# An antibody Fv against a YbaB/EbfC family protein, mutation by mutation

The starting design was an antibody Fv lying across the strands, a loop and a helix of a YbaB/EbfC family DNA-binding protein from Nocardiaceae. All structures and binding effects described here are predictions, and experiments might show something different.

Target: MTHARTTELDALVGRVQHRLDILRETHEQLDRIRFRVTSPDNLVTVVADGSGAMVELELAENLRSVSARRLSSTIATVAADAALAALDQREAILQSLQASLTDS

Starting design: VH: QVQLVQSGAEVKKPGSSVKVSCKASGGSFSSLATHWVRQAPGQGLEWMGIISLAYDIEYYNQRFKGRVTITADESTSTAYMELSSLRSEDTAVYYCARRRGGGGGLYFMAVWGQGTLVTVSS VL: DIVMTQTPLSLSVTPGQPASISCRSSQSLTNDYNNKYLHWYLQKPGQSPQLLIYEGWFRYSGVPDRFSGSGSGTDFTLKISRVEAEDVGVYYCMQILEYPFTFGQGTKLEIK

Modelled complex:
């Protein structure tokens, strides 16, 4: 392999390594997504991850004045809001990844 | 794609009331969380309140001291903002805003109406 | 109420040059998950506000990558790496941590 070809291979390896670093950083960023949403009445808090899954649920200590039906509805709505917020972040991160790989 | 279409400009006298409508069309309509924001001429944005049928709430900025009433009609996907006891300093453009897509939409004002100019003059 | 303070209130920028807008809140807008309860909006002349940056640093759909958000706690920054003529308007930060939601005073960006 000539000196000129070795230099070309070094440049190619450098570009591939840069793209792999971008992918690793993006993966870590996606794994760390957590978004916390609290209902307006402060009774329900949900944390969702980057897949939209609920990973934490917190309920206020005083729920005596709230019916089970209303509480269930509030939990479902807060969970949906948390999931949508986390998925919005995932979408933004993936769009940034796509742009970074296009420039590389 | 959600679009918000507001009612037309109005000229009002001091002491009267105005009711601005905001009709949502297109996209998801599972939530009626609608925010209201106003902007006096040459001034910044001021958040007035929110209605959310999903959370069963109405919340008003205390700056308006009970002069604001926000309502919604789920069957027509229309929100309303009524401001009473109008003063000349209430002259402003009034905007509605909501989340794109589903969910409660408590914090996300991504889609805005075109604005409604309300002029209060004697 | 959370007070949002923007600086500067006015900018005049030569096309192609960077711009930076600061937003300070009267209390922290960041939680243990590094969620930032703050958005940035642009209102172009004669238009409704449009969302630019949400949750402190995420670009909304369709926003050019020359716009970026940063900061944490009580101090947040919007940067434009190369200002273009279409970037003219008033920039607002808004906190979404607690009701009533509140905006900064706005920063008017003009082209020299």
């Amino acid at each position: 392999m000539t000196h000129a070809r070795t230099t070309e291979l070094d440049a190619l390896v450098g570009r591939v390594q840069h793209r792999l670093d971008i992918l690793r950083e993006t993966h870590e960023q996606l794994d760390r997504i957590r978004f916390r949403v609290t209902s307006p009445d402060n009774l329900v808090t949900v944390v969702a991850d980057g897949s939209g899954a609920m990973v934490e649920l917190e309920l206020a200590e005083n729920l005596r004045s709230v019916s089970a039906r209303r509480l269930s509805s509030t939990i479902a709505t807060v969970a949906a809001d948390a999931a949508l917020a986390a998925l919005d972040q995932r979408e933004a991160i993936l769009q940034s990844l796509q742009a970074s790989l296009t420039d590389s | 794609q959600v679009q918000l279409v507001q009612s037309g400009a109005e000229v009002k006298k001091p002491g009267s009331s105005v009711k601005v409508s905001c009709k949502a069309s297109g996209g998801s309509f599972s939530s009626l969380a609608t925010h209201w924001v106003r902007q006096a001429p040459g001034q910044g944005l001021e958040w007035m309140g929110i209605i959310s049928l999903a959370y069963d709430i109405e919340y008003y900025n205390q700056r308006f001291k009970g002069r604001v009433t926000i309502t919604a009609d789920e069957s027509t996907s229309t929100a309303y903002m009524e401001l009473s006891s109008l003063r000349s300093e209430d002259t402003a453009v009034y905007y509605c805003a909501r989340r794109r897509g589903g969910g409660g939409g408590l914090y996300f004002m991504a889609v805005w109406g075109q604005g409604t100019l309300v002029t209060v003059s004697s | 109420d959370i007070v949002m303070t923007q600086t500067p209130l006015s900018l005049s920028v030569t096309p192609g040059q960077p711009a930076s807008i600061s937003c300070r809140s009267s209390q922290s807008l960041t939680n243990d998950y590094n969620n930032k309860y703050l958005h940035w909006y642009l209102q172009k002349p004669g238009q409704s506000p449009q969302l630019l940056i949400y949750e402190g640093w995420f670009r909304y759909s369709g926003v050019p990558d020359r716009f970026s958000g940063s900061g944490s706690g009580t101090d947040f920054t919007l940067k434009i790496s190369r200002v273009e003529a279409e970037d003219v308007g008033v920039y607002y930060c808004m906190q979404i941590l607690e009701y009533p939601f509140t905006f900064g005073q706005g920063t008017k960006l003009e082209i020299k």

Residues are numbered sequentially along each chain, not by an antibody scheme.

Light-chain Tyr33, Asn35 and Tyr37 lined the target strand running from Arg34 to Arg36, while light-chain Tyr54, Glu55 and Phe58 met the target helix around Asp88, Gln89 and Ala92. Heavy-chain Tyr55, Ile57 and Leu106 gathered around Pro40 in the target loop. Heavy-chain Arg99 and the backbone of heavy-chain Gly104 and Gly105 engaged the helix's Asp88 and Asp81.

## Step 1: Light-chain Phe58Tyr

Light-chain Phe58, in CDR-L2, rested against target Gln89 and Ala92, and tyrosine added a hydroxyl to its ring. Predicted affinity held about level, so the starting design remained the current lead. The new ring lay against the same residues, and the hydroxyl apparently contributed little.

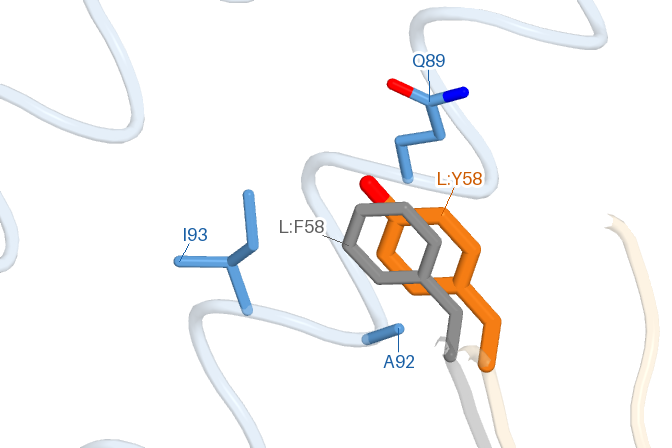
Light-chain Phe58Tyr, with the old side chain in gray, the new one in orange, and target Gln89, Ala92 and Ile93 in blue. Throughout, dashed lines are the polar contacts of just the one model drawn; the description keeps to bonds found in a majority of the models.

## Step 2: Heavy-chain Tyr55Gln

In CDR-H2, heavy-chain Tyr55 covered target Ser39, Pro40, Thr77, Val78 and Asp81, hydrogen-bonding to the last. The glutamine variant came out about even in the prediction and was set aside. Gln55 packed against only target Thr77, and the salt bridge from heavy-chain Arg99 to target Asp88 disappeared. The contacts did not explain why these losses cost so little.

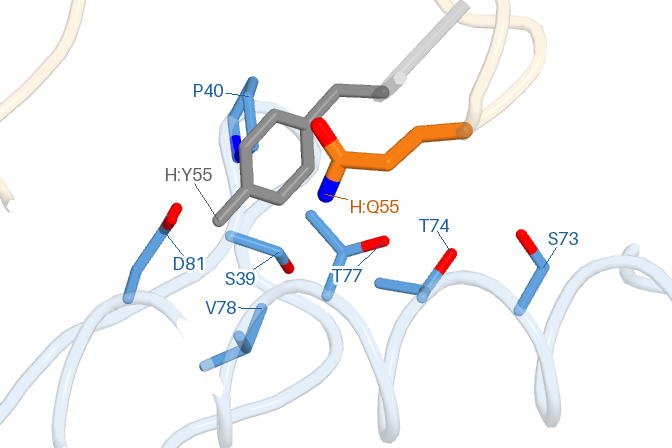
Heavy-chain Tyr55Gln near target Ser39, Pro40, Thr77, Val78 and Asp81.

## Step 3: Light-chain Arg59Phe

Phenylalanine replaced light-chain Arg59, a CDR-L2 residue with no persistent target contact. Predicted binding was essentially unchanged, and arginine stayed. Phe59 found no partner either, although heavy-chain Gly105 lost its backbone hydrogen bond to target Asp81.

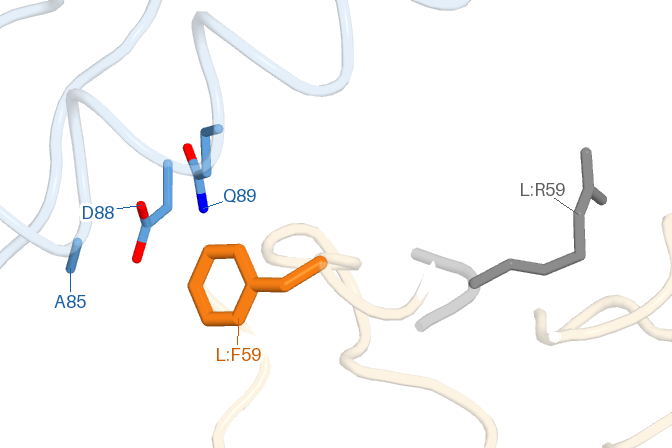
Light-chain Arg59Phe with target Ala85, Asp88 and Gln89, the old binder superimposed on the new pose.

## Step 4: Light-chain Arg59Trp

The same unengaged arginine was exchanged for tryptophan. This variant tied with the current lead in the prediction and was not kept. Even the larger ring made no lasting contact, suggesting that the position lay outside the working interface.

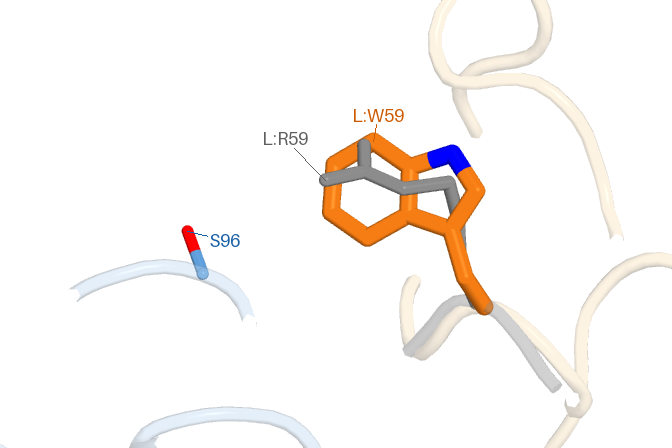
Light-chain Arg59Trp with target Ser96.

## Step 5: Light-chain Phe58Thr

Small, polar threonine replaced the light-chain ring that lay on target Gln89 and Ala92. Predicted affinity scarcely moved, and the current lead stood. Thr58 only grazed target Asp88 and Ala92, and light-chain Tyr54 and Glu55 lost hydrogen bonds to the helix. New packing, of light-chain Trp57 on target Ala92 and light-chain Tyr33 on target Arg36, may have compensated.

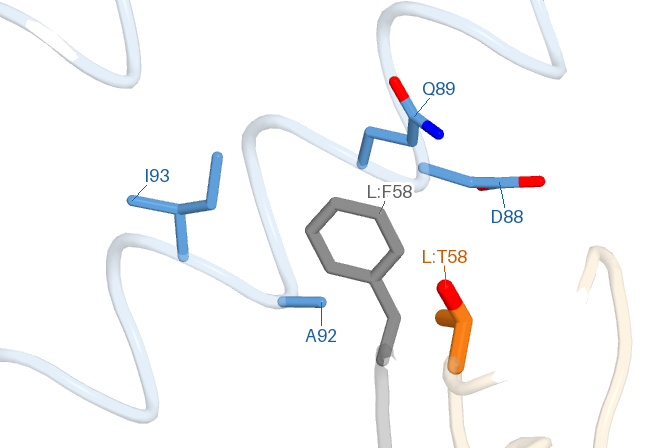
Light-chain Phe58Thr beside target Asp88, Gln89, Ala92 and Ile93.

## Step 6: Heavy-chain Arg99His

Heavy-chain Arg99, in CDR-H3, leaned on target Leu84 and formed a salt bridge with Asp88. Histidine was predicted to leave binding much as it was and was not adopted. It hardly reached the aspartate, but neighbouring heavy-chain Arg100 took over the bridge, probably cushioning the loss.

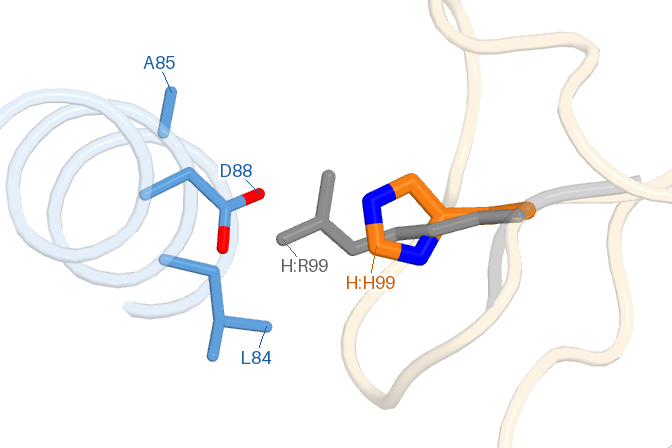
Heavy-chain Arg99His with target Leu84, Ala85 and Asp88.

## Step 7: Light-chain Asn35Met

Light-chain Asn35, in CDR-L1, hydrogen-bonded to the backbone of target Arg34 and Arg36 and touched Phe35. With methionine there, predicted affinity fell steeply, and the mutation was rejected. The variant could not be placed reliably on the target, so its contacts were unknown. A plausible cause was the loss of the amide, which can both donate and accept hydrogen bonds along a strand.

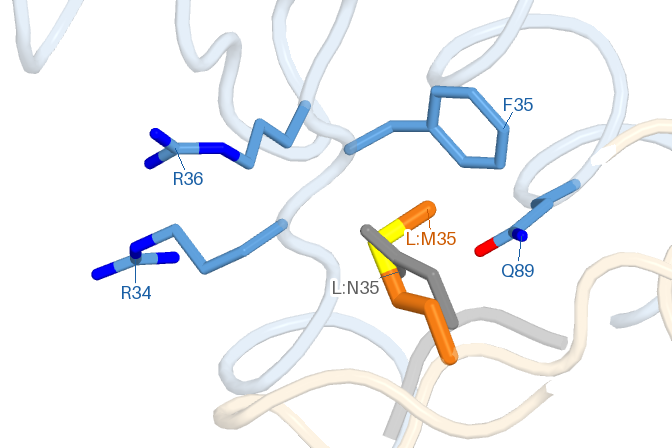
Light-chain Asn35Met overlaid on the earlier design's pose, with target Arg34, Phe35, Arg36 and Gln89.

## Step 8: Light-chain Tyr33Phe

In CDR-L1, light-chain Tyr33 lay against target Arg34 and Val47 and hydrogen-bonded to Glu56. Removing its hydroxyl made little difference to predicted binding, and tyrosine was retained. Phe33 kept the packing and added target Arg36, so the hydrogen bond seemed dispensable while the ring remained.

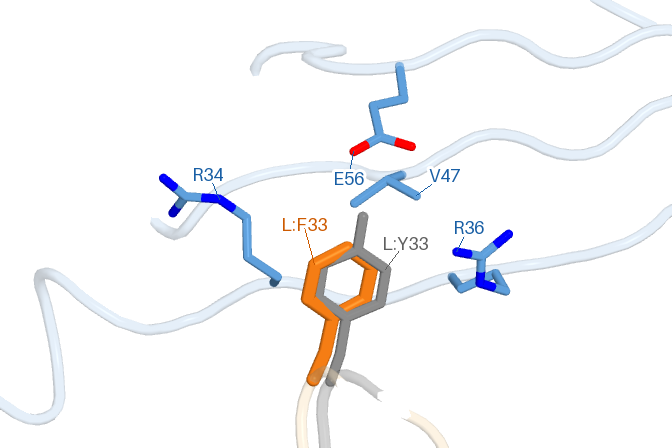
Light-chain Tyr33Phe among target Arg34, Arg36, Val47 and Glu56.

## Step 9: Light-chain Phe58Leu

Leucine took the place of light-chain Phe58 over target Gln89 and Ala92. Predicted affinity rose, and the variant became the current lead. Leu58 settled against target Asp88 and Gln89. As with threonine, light-chain Trp57 and Tyr33 gained packing while light-chain Tyr54 and Glu55 lost hydrogen bonds; here Glu55 also approached the like-charged target Asp88. Leucine perhaps allowed the same rearrangement while preserving helix packing that threonine was too short to supply.

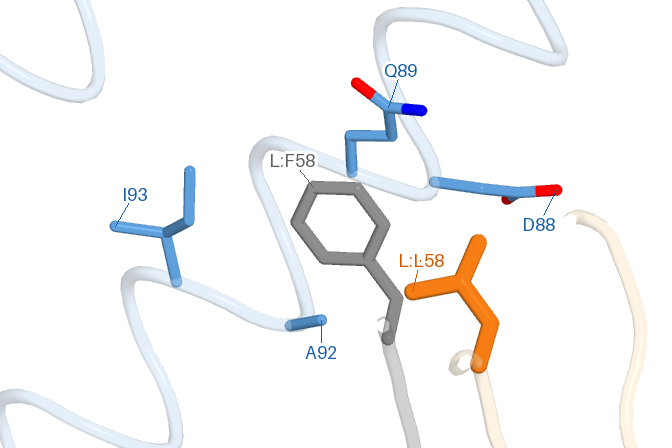
Light-chain Phe58Leu beside target Asp88, Gln89, Ala92 and Ile93.

## Step 10: Heavy-chain Gly103Lys

Lysine was introduced at heavy-chain Gly103 in CDR-H3, which only brushed target Asp81 and Leu84. The prediction put the variant level with the current lead, which kept its glycine. Lys103 formed a salt bridge with target Asp88, but heavy-chain Gly104 lost its backbone hydrogen bond to target Asp81, possibly cancelling the benefit.

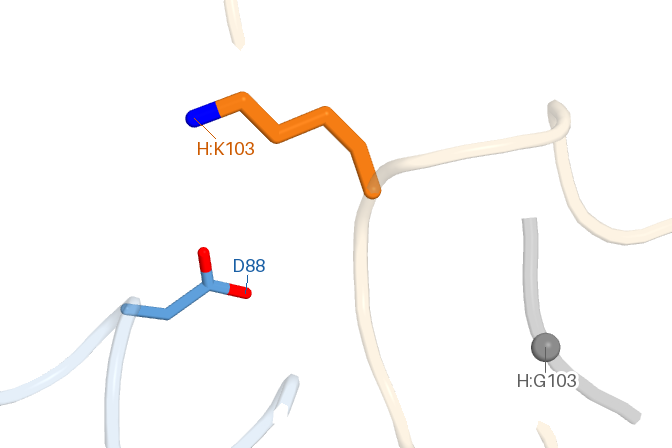
Heavy-chain Gly103Lys with target Asp88, the old binder superimposed on the new pose.

## Step 11: Light-chain Tyr99Phe

Light-chain Tyr99, in CDR-L3, sat against target Pro40 in the current lead. Phenylalanine was predicted to boost binding and was carried forward alongside light-chain Leu58. The ring stayed on the proline, and light-chain Glu55 no longer lay close to target Asp88. A less polar ring may have suited proline better, and reduced repulsion may have helped, though the contacts did not settle the cause.

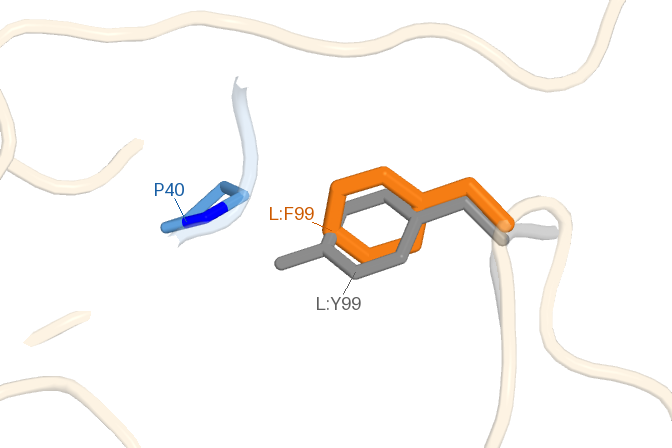
Light-chain Tyr99Phe next to target Pro40.

## Step 12: Heavy-chain Tyr55Met

Heavy-chain Tyr55 now spanned target Ser39, Pro40, Thr74, Thr77 and Val78 and still hydrogen-bonded to Asp81. Methionine left predicted affinity about the same and was not retained. It held on to target Pro40, Thr74 and Thr77. Salt bridges from heavy-chain Asp56 to target Arg70 and from heavy-chain Arg99 to target Asp81 were lost, perhaps offset by added packing from heavy-chain Arg99 and Leu106.

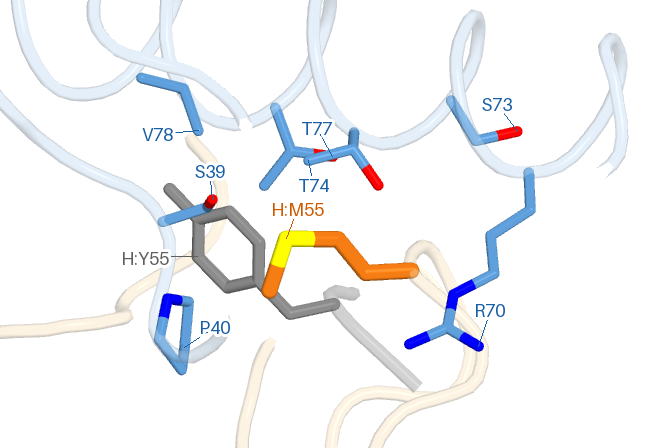
Heavy-chain Tyr55Met near target Ser39, Pro40, Arg70, Thr74, Thr77 and Val78.

## Step 13: Heavy-chain Gly103Lys

Lysine was tried again, now in a design carrying light-chain Phe99, where heavy-chain Gly103 had no stable target contact. The variant came out ahead in the prediction and became the current lead. Lys103 again paired with target Asp88, but this time no other contact was surrendered. That difference from step 10 may explain the gain, and it suggests that the value of a salt bridge depends on its surroundings.

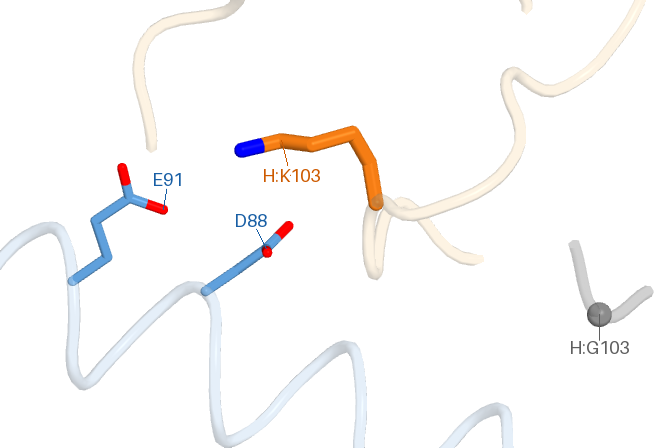
Heavy-chain Gly103Lys with target Asp88 and Glu91, the old binder superimposed on the new pose.

## Step 14: Light-chain Asn31Trp

Light-chain Asn31, in CDR-L1, made only glancing contact with target Arg36. Tryptophan was predicted to diminish binding severely and was discarded. The indole did pack against that arginine, while heavy-chain Asp56 lost a backbone hydrogen bond to target Arg70. These changes hardly accounted for so large a fall; the added bulk may have disturbed the loop lining the target strand.

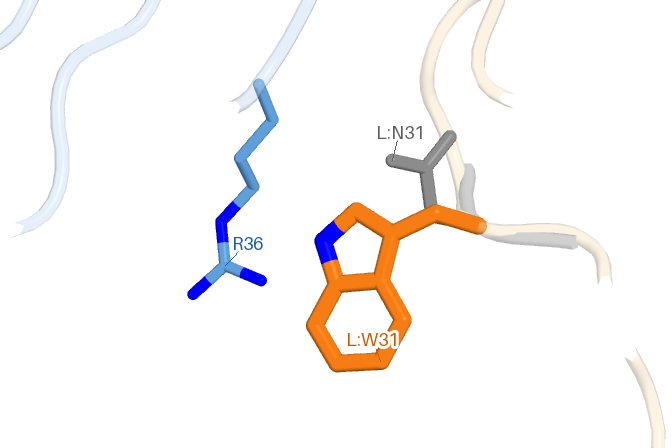
Light-chain Asn31Trp beside target Arg36.

## Step 15: Light-chain Tyr33Gln

Glutamine replaced light-chain Tyr33, which by now covered target Arg34, Arg36 and Val47 and hydrogen-bonded to Glu56. The variant came out behind in the prediction and was dropped. Gln33 reached only target Arg34, and heavy-chain Gly104 lost a backbone hydrogen bond to target Asp88. Since phenylalanine had been tolerated, the missing ring was the likelier cause than the missing hydroxyl.

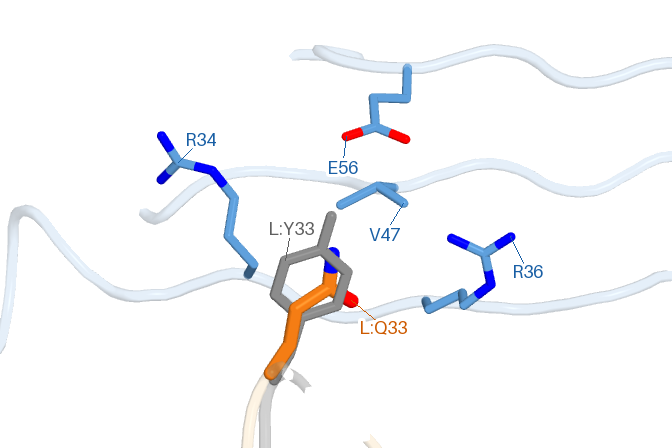
Light-chain Tyr33Gln among target Arg34, Arg36, Val47 and Glu56.

## Step 16: Heavy-chain Ile57Trp

Heavy-chain Ile57, in CDR-H2, touched target Pro40. Enlarging it to tryptophan had no appreciable effect on predicted affinity, and isoleucine stayed. Trp57 kept the proline contact and extended to target Asp41, a charged residue that probably offered little to a large hydrophobic ring.

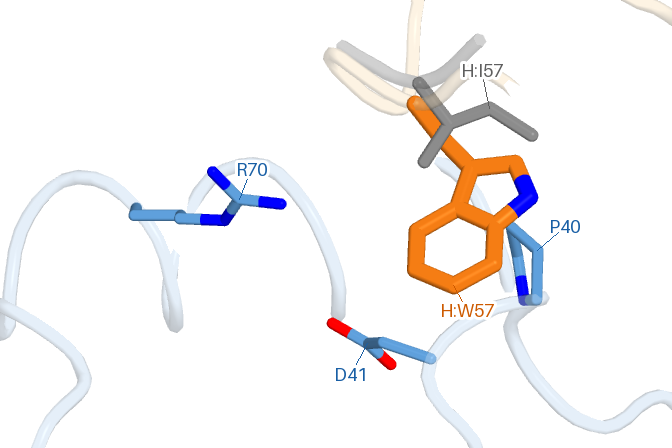
Heavy-chain Ile57Trp with target Pro40, Asp41 and Arg70.

## Step 17: Light-chain Asn35Gln

Glutamine lengthened light-chain Asn35 by a methylene, preserving the amide that bonded to the backbone of target Arg34 and Arg36 beside Phe35. Predicted affinity fell sharply, and the current lead stood. Gln35 kept the contacts with target Phe35 and Arg36 but lost Arg34, and light-chain Tyr37 lost both its packing and its hydrogen bond on the strand. Together with the methionine result, this suggested that the site required both an amide and the shorter reach of asparagine.

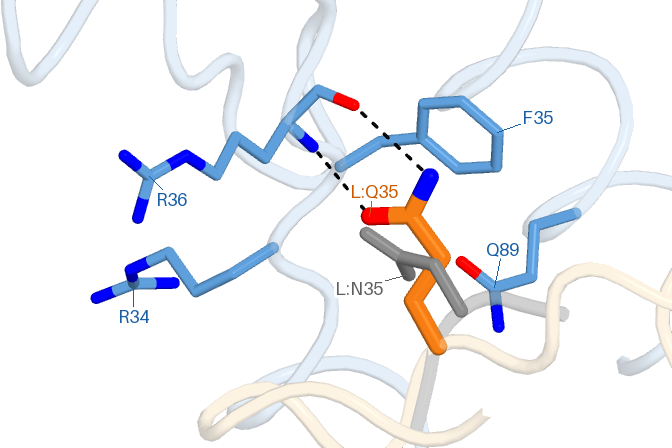
Light-chain Asn35Gln with target Arg34, Phe35, Arg36 and Gln89.

## The resulting design

The best design overall emerged from step 13 and combined light-chain Phe58Leu/Tyr99Phe with heavy-chain Gly103Lys. It came out far ahead of the starting design in the prediction, with a confidently modelled interface.

Final design: VH: QVQLVQSGAEVKKPGSSVKVSCKASGGSFSSLATHWVRQAPGQGLEWMGIISLAYDIEYYNQRFKGRVTITADESTSTAYMELSSLRSEDTAVYYCARRRGGKGGLYFMAVWGQGTLVTVSS VL: DIVMTQTPLSLSVTPGQPASISCRSSQSLTNDYNNKYLHWYLQKPGQSPQLLIYEGWLRYSGVPDRFSGSGSGTDFTLKISRVEAEDVGVYYCMQILEFPFTFGQGTKLEIK

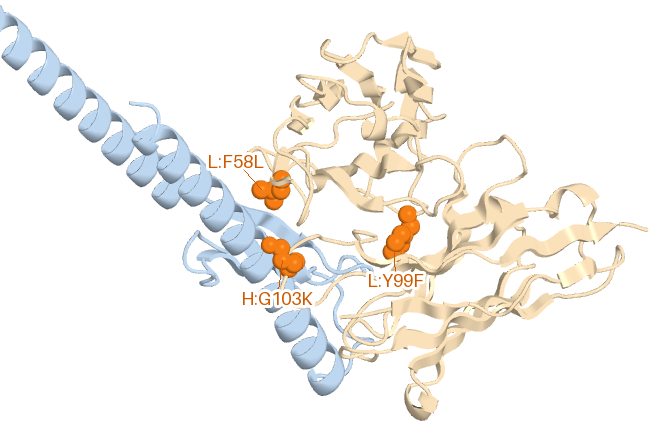
The whole final complex, target in pale blue and binder in pale orange, with light-chain Phe58Leu/Tyr99Phe and heavy-chain Gly103Lys as orange spheres.

## What this target wants from a binder

The predictions were most demanding along the target strand from Arg34 to Arg36. They favored asparagine at light-chain 35 to hydrogen-bond with the backbone, accompanied by light-chain Tyr37, and an aromatic ring at light-chain 33 to cover the target's arginines and Val47. They argued against methionine or glutamine at light-chain 35, glutamine at light-chain 33, and the bulk of tryptophan at light-chain 31.

On the target helix, the predictions favored a medium-sized aliphatic residue, leucine, at light-chain 58, with light-chain Trp57 packing beside it. Positive charge complemented the acidic residues there: heavy-chain Arg99 paired with target Asp81, and heavy-chain Lys103 with target Asp88, although the lysine helped only once light-chain Phe99 was present.

Around target Pro40, the predictions preferred phenylalanine to tyrosine at light-chain 99 but were otherwise permissive. Heavy-chain 55 and 57 accepted quite different side chains without predicted gain, as did light-chain 59 outside the interface. Overall, they favored preserving the close fit of CDR-L1 to the strand while adjusting size, polarity and charge elsewhere, and none of the mutations to tryptophan improved predicted binding.